Student: The target is a DUF6318 domain-containing protein from Actinomyces, possibly just one domain of it: MDEESARGATGSVQYFLELYRYAYMTGDTTELAAMSEDGCVFCNSVVDRVNQLHKDGGWAQKWDQTVTNVRYYDKLEGYDYSRIEATIDYGEMTSYSGGTWKATTVPPTEGQKIRFAIRYTNGRWMIREGEVLS
The starting design is a 64-residue minibinder: QKDYETLEEALLEAYERKYAKLGENGETIDQLVVEFDIEDGKPRLKEIEIIYNGKKTVIRREDV

The predicted pose of the binder on its target:
């Protein structure tokens, strides 16, 4: 995933999605934030939501997620970033709020698409931005 | 199937290197798109799309 290539970019997005799940499970956003650019609104909102969940002792159970397809768009003339559209299948997601002790369950979703803007910087891929496509 | 993975990797690297070099030489690359199927966490090349000088070329795994 550290290669400056479509394969390296794909591996980095797969890793970001693993860190996304890890952060919800543990409250530890360190590695997710480390591969996110400061201006990434999507990344910052994930960090905020994870912190809110874990602030009162909430947490998420590990959910099944599978990336099934990736389309890598190489950077265009005049741009220093690439784009990736990832297609993801999610299993059932269960989280527990700390303050209310309520379980929240989200049903499985198949074929969800997330578009990432990514940039190769200092030997690795950084997430510049993300957008869930509906 | 194993040959496809090795060939896919070589083709992909060659196309990425070629188009990066064209950009350095002042030529315009309209678009390069690479599509993977993800199988057991591993990307397998499915398709390469190249738009250069207004012409689209598509190379698919099944065509190799």
């Amino acid at each position: 995933m550290d290669e400056e290539s479509a394969r390296g970019a794909t591996g980095s997005v797969q890793y970001f999605l693993e860190l996304y799940r890890y952060a919800y499970m543990t409250g530890d956003t360190t590695e997710l934030a480390a591969m996110s650019e400061d201006g990434c609104v999507f990344c910052n909102s994930v960090v905020d939501r994870v912190n809110q969940l874990h602030k009162d002792g909430g947490w998420a159970q590990k959910w099944d997620q599978t990336v099934t397809n990736v389309r890598y768009y190489d950077k265009l003339e005049g741009y220093d970033y690439s784009r990736i559209e990832a297609t993801i299948d999610y299993g059932e997601m269960t989280s527990y709020s700390g303050g209310t002790w309520k379980a929240t369950t989200v049903p499985p979703t198949e074929g969800q698409k997330i578009r990432f803007a990514i940039r190769y910087t200092n030997g690795r891929w950084m997430i510049r931005e993300g957008e869930v496509l509906s | 199937q194993k040959d496809y993975e090795t060939l896919e990797e070589a083709l992909l690297e060659a196309y990425e290197r070629k188009y990066a070099k064209l950009g350095e030489n002042g030529e315009t690359i309209d678009q390069l798109v690479v599509e993977f199927d993800i199988e057991d966490g591993k990307p397998r090349l499915k398709e390469i799309e190249i738009i250069y000088n207004g012409k689209k070329t598509v190379i698919r795994r099944e065509d190799v």
Where do the two meet?

Tutor: Mostly along a strand of the target, V67 to Y73, running into the loop residues D74 and L76. A target helix adds A6, R7, T10 and Q14. The binder's first strand lies along the target's strand, and the backbones of L32, V34, F36 and I38 hydrogen-bond to the backbones of the target's D74, Y72, V70 and T68. F36 also reaches the target's helix, where E8, on the binder's helix, forms a salt bridge with R7. E35 and E49 both pair with the target's R71. Everything here, structures and effects alike, comes from a prediction model rather than a measurement, and real binding may differ.

Student: Take the double mutant L32I, E49A first. Residue 32 is on the binder's first strand and 49 on its second. What happens?

Tutor: It is predicted to bind worse than the starting design, which remains the best design so far. I32 keeps its backbone bond to the target's D74 but loses L32's side-chain contact there. A49 has no charge, so the salt bridge with the target's R71 disappears. That loss is a likely reason, though two swaps made together can't be separated.

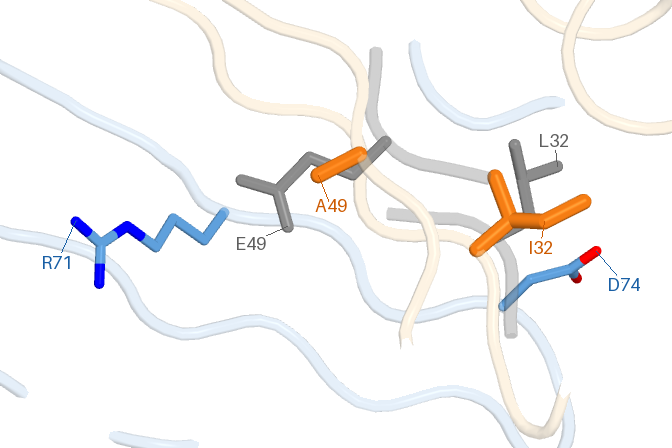
Close-up of L32I and E49A with the target's R71 and D74; old side chains are gray, new ones orange and target residues blue. Only one of the repeated predictions is pictured each time, with dashes for its possible hydrogen bonds; the discussion ignores those that don't recur across predictions.

Student: And L32F with E47Q, again one swap on each strand?

Tutor: The predicted effect is close to nil, so nothing is carried forward. F32 keeps both the backbone bond and the side-chain contact with the target's D74. At 47, glutamate and glutamine alike only graze the target's R71, so losing that charge probably costs little in this pose.

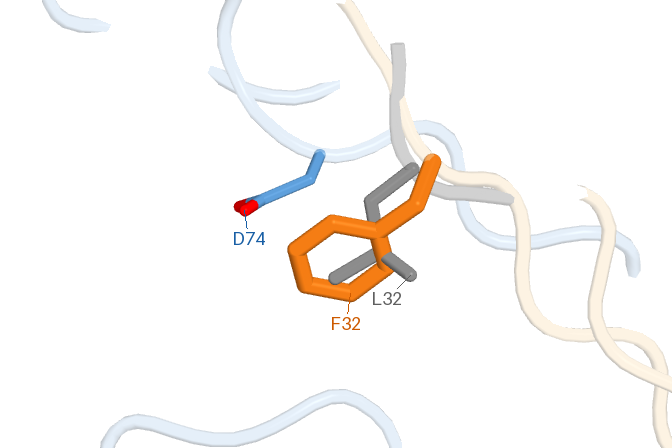
Close-up of L32F beside the target's D74.

Student: What about V33W and E35H, two near neighbours on the first strand?

Tutor: This mutant is expected to hurt badly, and the starting design stays in front. W33 still rests against the target's Y73, as V33 did. E35 had a salt bridge with the target's R71 and a hydrogen bond to N69; H35 keeps only R71, through a hydrogen bond and side-chain contact. F36's backbone bond to N69 goes too. Losing the glutamate's negative charge beside R71 may contribute, but the bulky tryptophan could matter just as much.

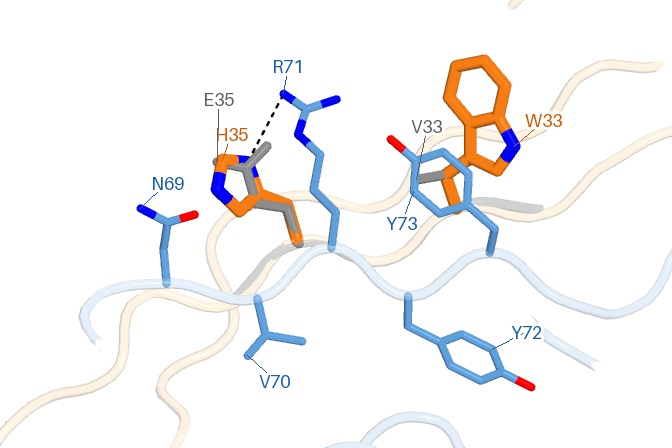
Close-up of V33W and E35H with the target's N69, V70, R71, Y72 and Y73.

Student: Next, L32I again, this time with D37N on the same strand.

Tutor: This pair is predicted to bind better, and it becomes the best design so far, with I32 and N37 carried forward. I32 keeps the backbone bond to the target's D74, and N37 still hydrogen-bonds to N69, as D37 did. The binder's helix now joins in: Y15 and Y19 reach the target's D74, and K18 bonds to the backbone of K75. Those new contacts may be part of the gain, but which swap brings it is unknown.

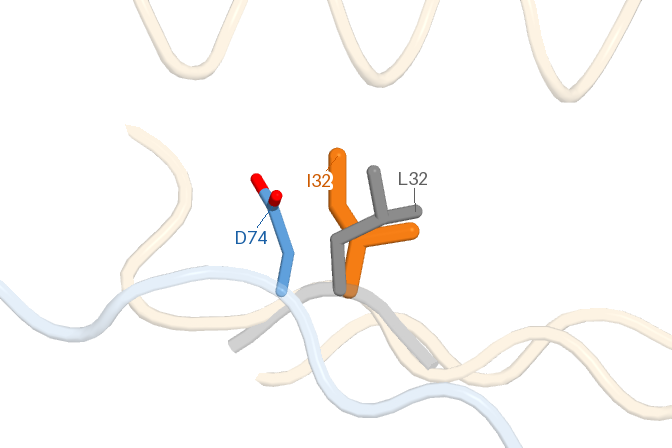
Close-up of L32I beside the target's D74.

Student: On that new best, how does Q31E do, at the start of the first strand?

Tutor: It is predicted to bind more weakly, so Q31 stays. Q31's side chain bonds to the backbone of the target's D74 and touches D74 and L76. E31 keeps L76 and gains a salt bridge with the target's R83, yet loses D74, and the helix contacts from Y15 and K18 go as well. A likely reason is that a negative charge sits poorly near the target's own negative D74.

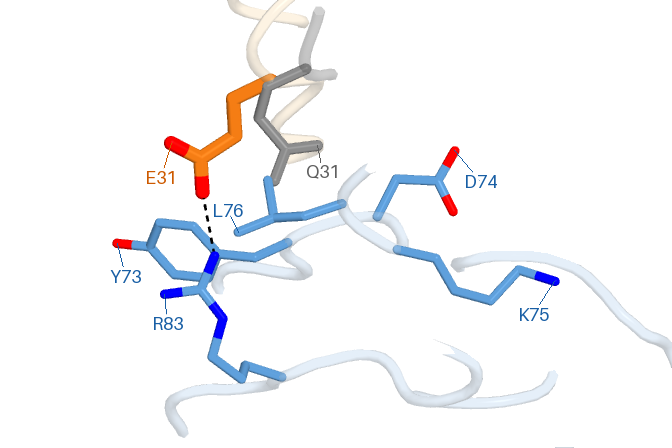
Close-up of Q31E with the target's Y73, D74, K75, L76 and R83.

Student: Then I38S, towards the far end of that strand?

Tutor: The predicted effect is strongly negative, and the swap is dropped. I38 lies against the target's V67, T68, N69 and V70. S38 keeps the backbone bond to T68 and adds a side-chain bond to the backbone of V67, but it touches only T68 with its side chain. Serine is small and polar, so the lost greasy contact probably outweighs the extra bond.

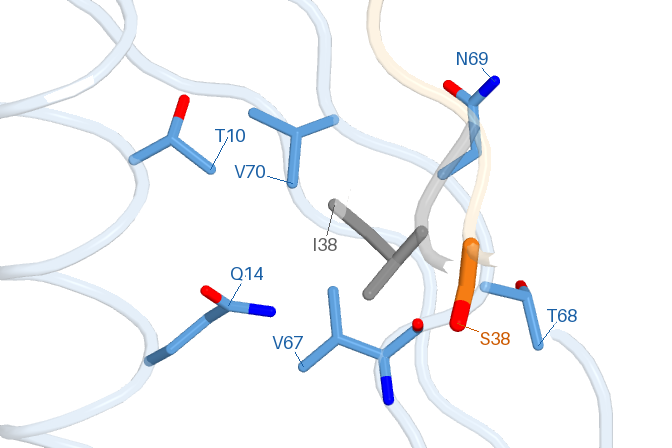
Close-up of I38S with the target's T10, Q14, V67, T68, N69 and V70.

Student: V34I looks gentler, one greasy residue for a slightly larger one. Does it matter?

Tutor: It is expected to hurt, so V34 stays in the best design so far. The contacts at this position don't say why: I34 touches the target's A6 and Y72 and keeps the backbone bond to Y72, just as V34 does. The helix contacts from Y15 and K18 vanish, but whether that causes the drop is unclear.

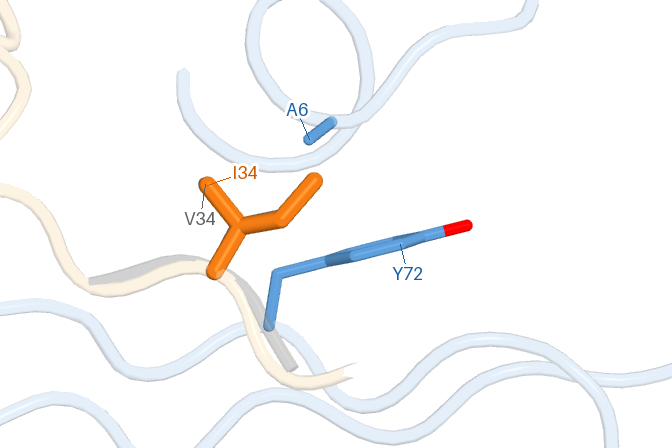
Close-up of V34I with the target's A6 and Y72.

Student: And I32S with G41S, the second being in the loop between the binder's strands?

Tutor: This double mutant is predicted to bind much worse, and neither serine is kept. Before the swaps, the backbones of I32 and G41 bond to the target's D74 and Q14. Afterwards the model can't place either serine reliably, so there are no new contacts to compare. Replacing greasy I32 with a small polar residue may be part of the trouble, but G41S could be too.

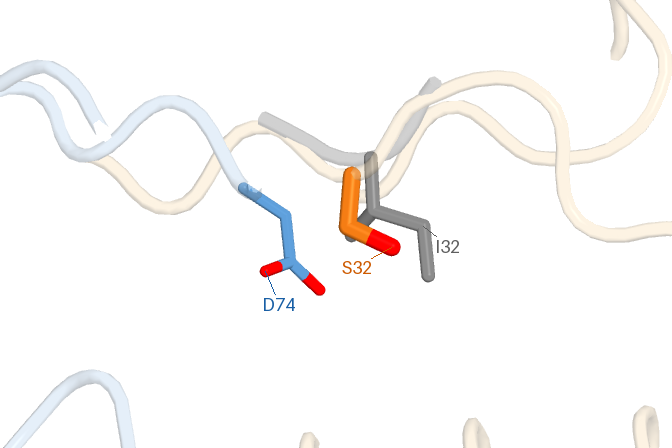
Close-up of I32S beside the target's D74.

Student: How about I32L, which restores the original leucine, along with E49Y?

Tutor: The predicted effect is negative, and the best design so far keeps I32 and E49. L32 regains its side-chain contact with the target's D74. Y49, however, has no charge to pair with the target's R71 and settles on nothing there. That lost salt bridge is a plausible cause, as it is for E49A, but position 32 changes in both mutants.

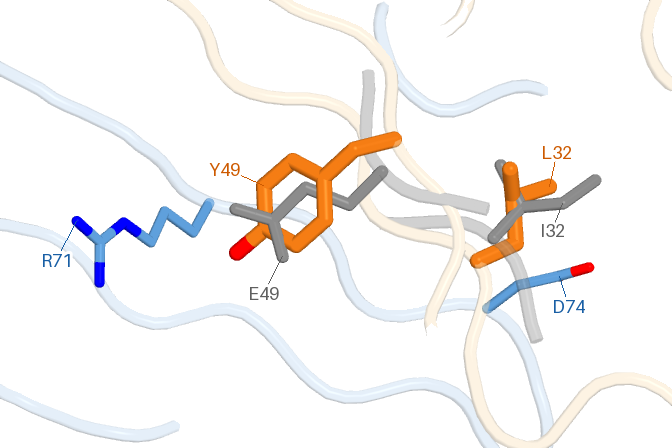
Close-up of I32L and E49Y with the target's R71 and D74.

Student: G23K sits on the binder's helix, away from the target. Does it do anything?

Tutor: It is expected to help, and K23 joins I32 and N37 in the best design so far. The contacts don't explain it. Neither G23 nor K23 has a lasting contact with the target, and the helix contacts from Y15 and K18 are lost here too. So those contacts can't be essential to a good prediction.

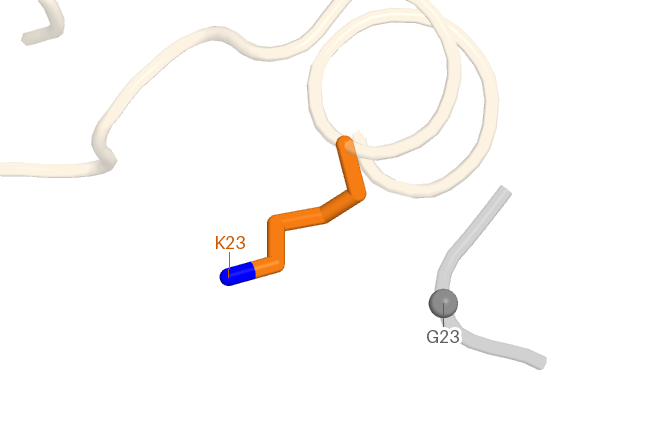
Close-up of G23K, with the old binder laid onto the new pose and no target residue near enough to draw.

Student: With K23 in place, what about K2I near the front end and E8D on the helix?

Tutor: No real change is predicted, and neither swap is adopted. Residue 2 stays clear of the target either way. D8 is shorter than E8 but has the same negative charge, and it keeps the salt bridge with the target's R7, which probably explains the tolerance.

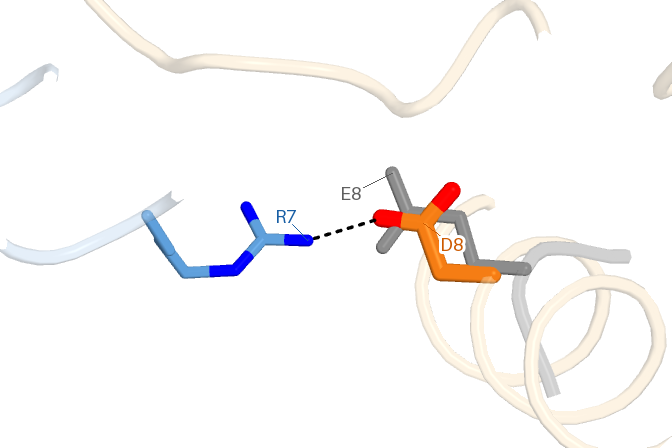
Close-up of E8D beside the target's R7.

Student: Now E35I and F36M, side by side on the first strand.

Tutor: Together they are predicted to bind worse, so E35 and F36 stay. I35 still touches the target's R71 but loses the salt bridge and the hydrogen bond to N69. M36 keeps its backbone bonds to N69 and V70 and its contact with A6, but no longer reaches R7 or T10. Either loss could contribute, and this mutant can't separate them.

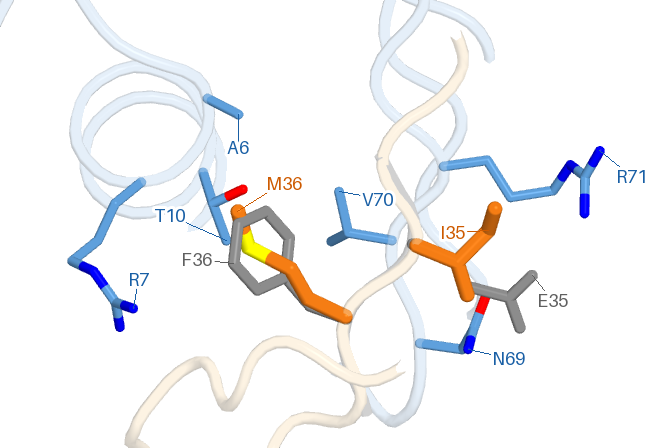
Close-up of E35I and F36M with the target's A6, R7, T10, N69, V70 and R71.

Student: D30T, just ahead of Q31?

Tutor: The mutant is predicted to bind about as well as the best design so far, which stays as it is. Both D30 and T30 make only fleeting contact with the target's L76, so there is probably little here to gain or lose.

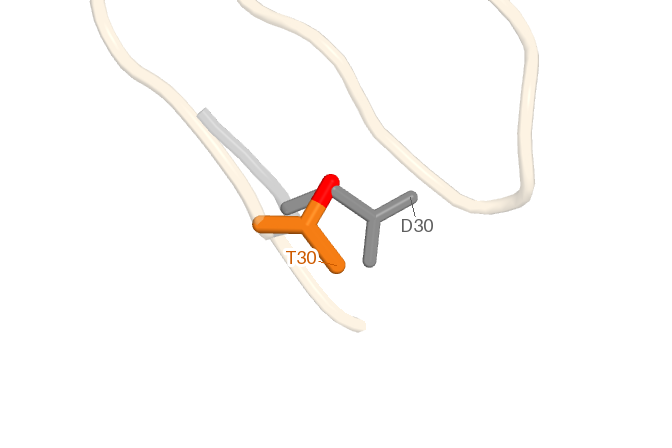
Close-up of D30T, with no target residue near enough to draw.

Student: And E39K, which reverses a charge at the end of the first strand?

Tutor: Again the prediction hardly moves, and E39 remains. Neither side chain has a steady partner on the target, which fits the small effect. N37 does lose its hydrogen bond to the target's N69, without any clear penalty.

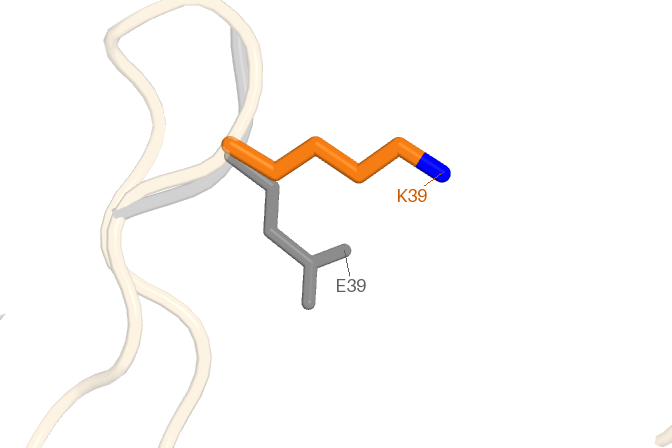
Close-up of E39K, with no target residue near enough to draw.

Student: What if I32 becomes a tyrosine and P43, on the second strand, an asparagine?

Tutor: I32Y with P43N is expected to hurt a great deal, and both swaps are dropped. Y32 keeps the backbone bond to the target's D74 and even adds side-chain contact. N43 keeps its backbone bond to R7 but loses P43's touch on T10. Elsewhere, Q31 loses L76, V34 loses Y72 and I38 loses N69. Tyrosine's bulk may disturb the strand, but P43N could share the blame.

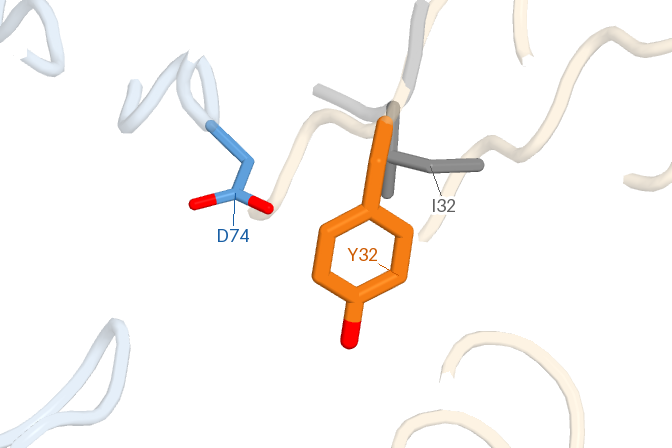
Close-up of I32Y beside the target's D74.

Student: Position 35 on its own, then: E35D?

Tutor: Essentially no change is predicted, so E35 is left in place. D35 keeps the negative charge, the salt bridge with the target's R71 and the hydrogen bond to N69. Only the side-chain contact with N69 is lost, which fits the small effect.

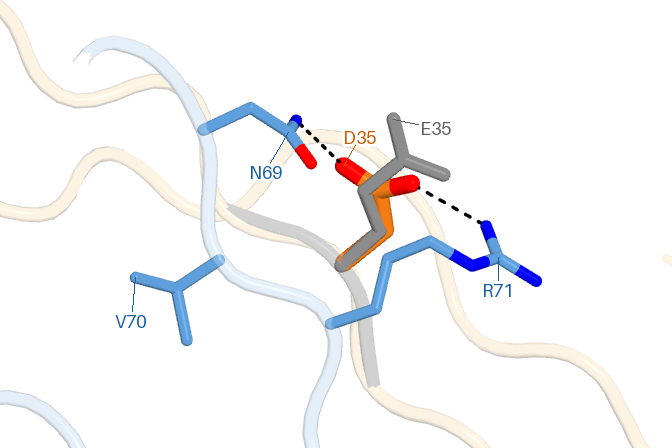
Close-up of E35D with the target's N69, V70 and R71.

Student: And E35T, which removes the charge altogether?

Tutor: This one is also predicted to bind about equally well, and E35 stays. T35 touches the target's R71 but has no salt bridge and no bond to N69, and E47's salt bridge with R71 goes too. The prediction evidently doesn't depend on the charge at 35, even though the contacts make it look important.

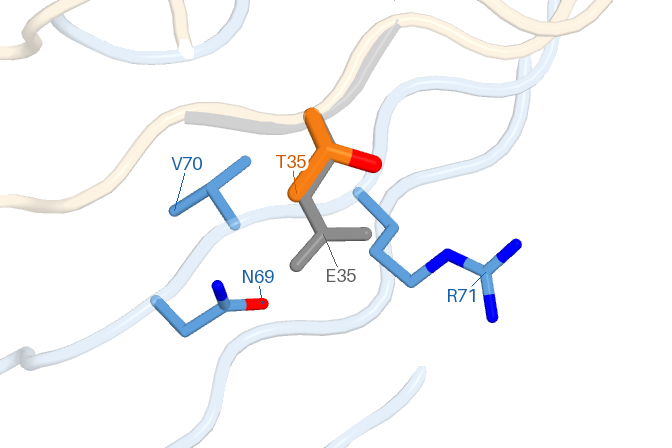
Close-up of E35T with the target's N69, V70 and R71.

Student: Next is F36S with L45W, one on each strand.

Tutor: The predicted effect is strongly negative, and the best design so far is unchanged. S36 keeps its backbone bonds to the target's N69 and V70, but its small side chain no longer touches A6, R7 or T10. L45 only brushes R7, and W45 has no steady contact. Losing the large aromatic ring is the likelier cause, though L45W isn't tested alone.

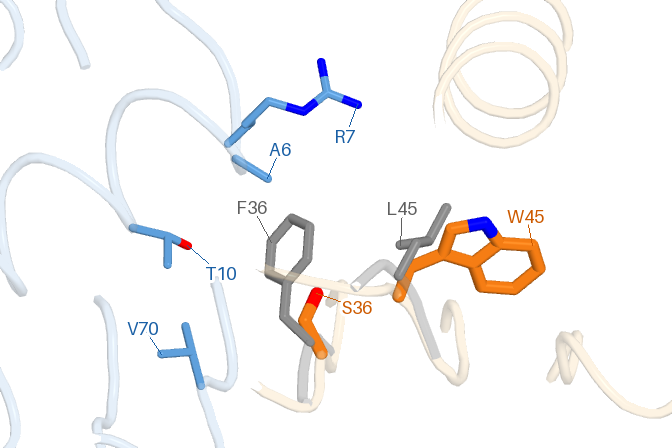
Close-up of F36S and L45W with the target's A6, R7, T10 and V70.

Student: Finally, Q31F and F36I, both on the first strand?

Tutor: They are predicted to bind more weakly, and neither is kept. F31 still touches the target's L76 but can't replace Q31's side-chain bond to the backbone of D74. I36 reaches A6 but not R7 or T10, and its backbone bond to N69 is gone. Isoleucine is smaller than phenylalanine, which may explain the lost reach, but the two swaps share the result.

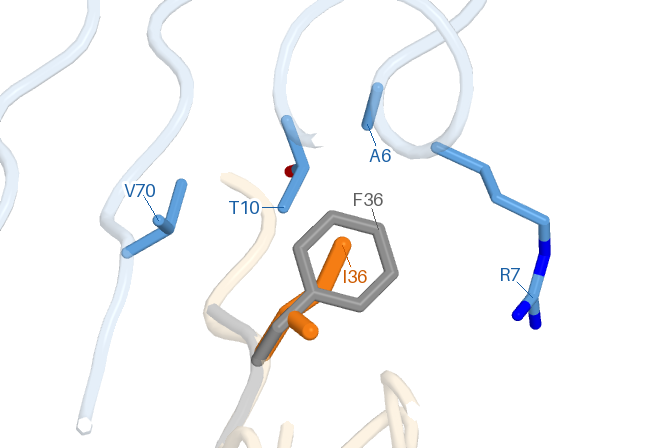
Close-up of F36I with the target's A6, R7, T10 and V70.

Student: So which design ends up best overall?

Tutor: The one carrying L32I, D37N and G23K, which is predicted to bind far better than the starting design.
Final design: QKDYETLEEALLEAYERKYAKLKENGETIDQIVVEFNIEDGKPRLKEIEIIYNGKKTVIRREDV

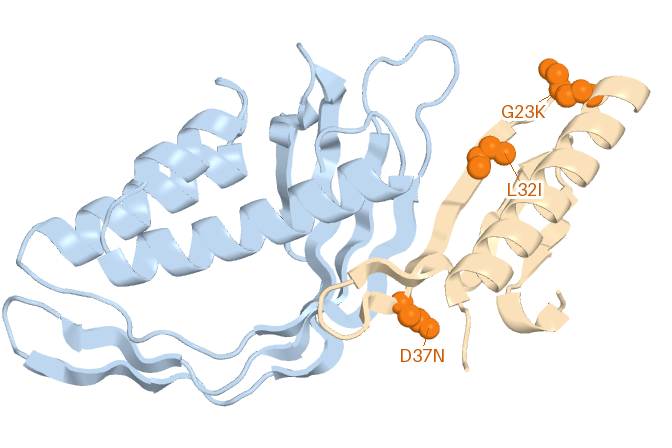
The whole final complex, with the target pale blue, the binder pale orange and the side chains that differ from the start shown as orange spheres.

Student: What does this target want from a binder, then?

Tutor: The predictions favor a first strand that lies along the target's V67 to D74 and offers the right side chain at each step. The clearest evidence comes from single swaps. Position 38 wants a greasy residue such as isoleucine against V67 to V70, and serine there is costly. Position 34 prefers valine, and even isoleucine is worse. Position 31 suits glutamine, neutral and able to bond to the backbone of D74; glutamate is worse, and phenylalanine appears in a weaker pair.

Other lessons are less certain because swaps came together. Position 36 seems to want phenylalanine, which reaches A6, R7 and T10: methionine, isoleucine and serine all appear in weaker mutants, serine in the weakest. Position 32 does well with isoleucine, while serine and tyrosine appear in much weaker pairs. E49 looks worth keeping for its charge opposite R71, since both mutants without it are worse.

Some positions are forgiving. Position 35 accepts glutamate, aspartate or threonine, and E8 can become aspartate while keeping its salt bridge with R7. Positions 30 and 39, with little contact, tolerate change. And G23K is a reminder that a residue away from the interface can still improve the prediction, for reasons the contacts don't show.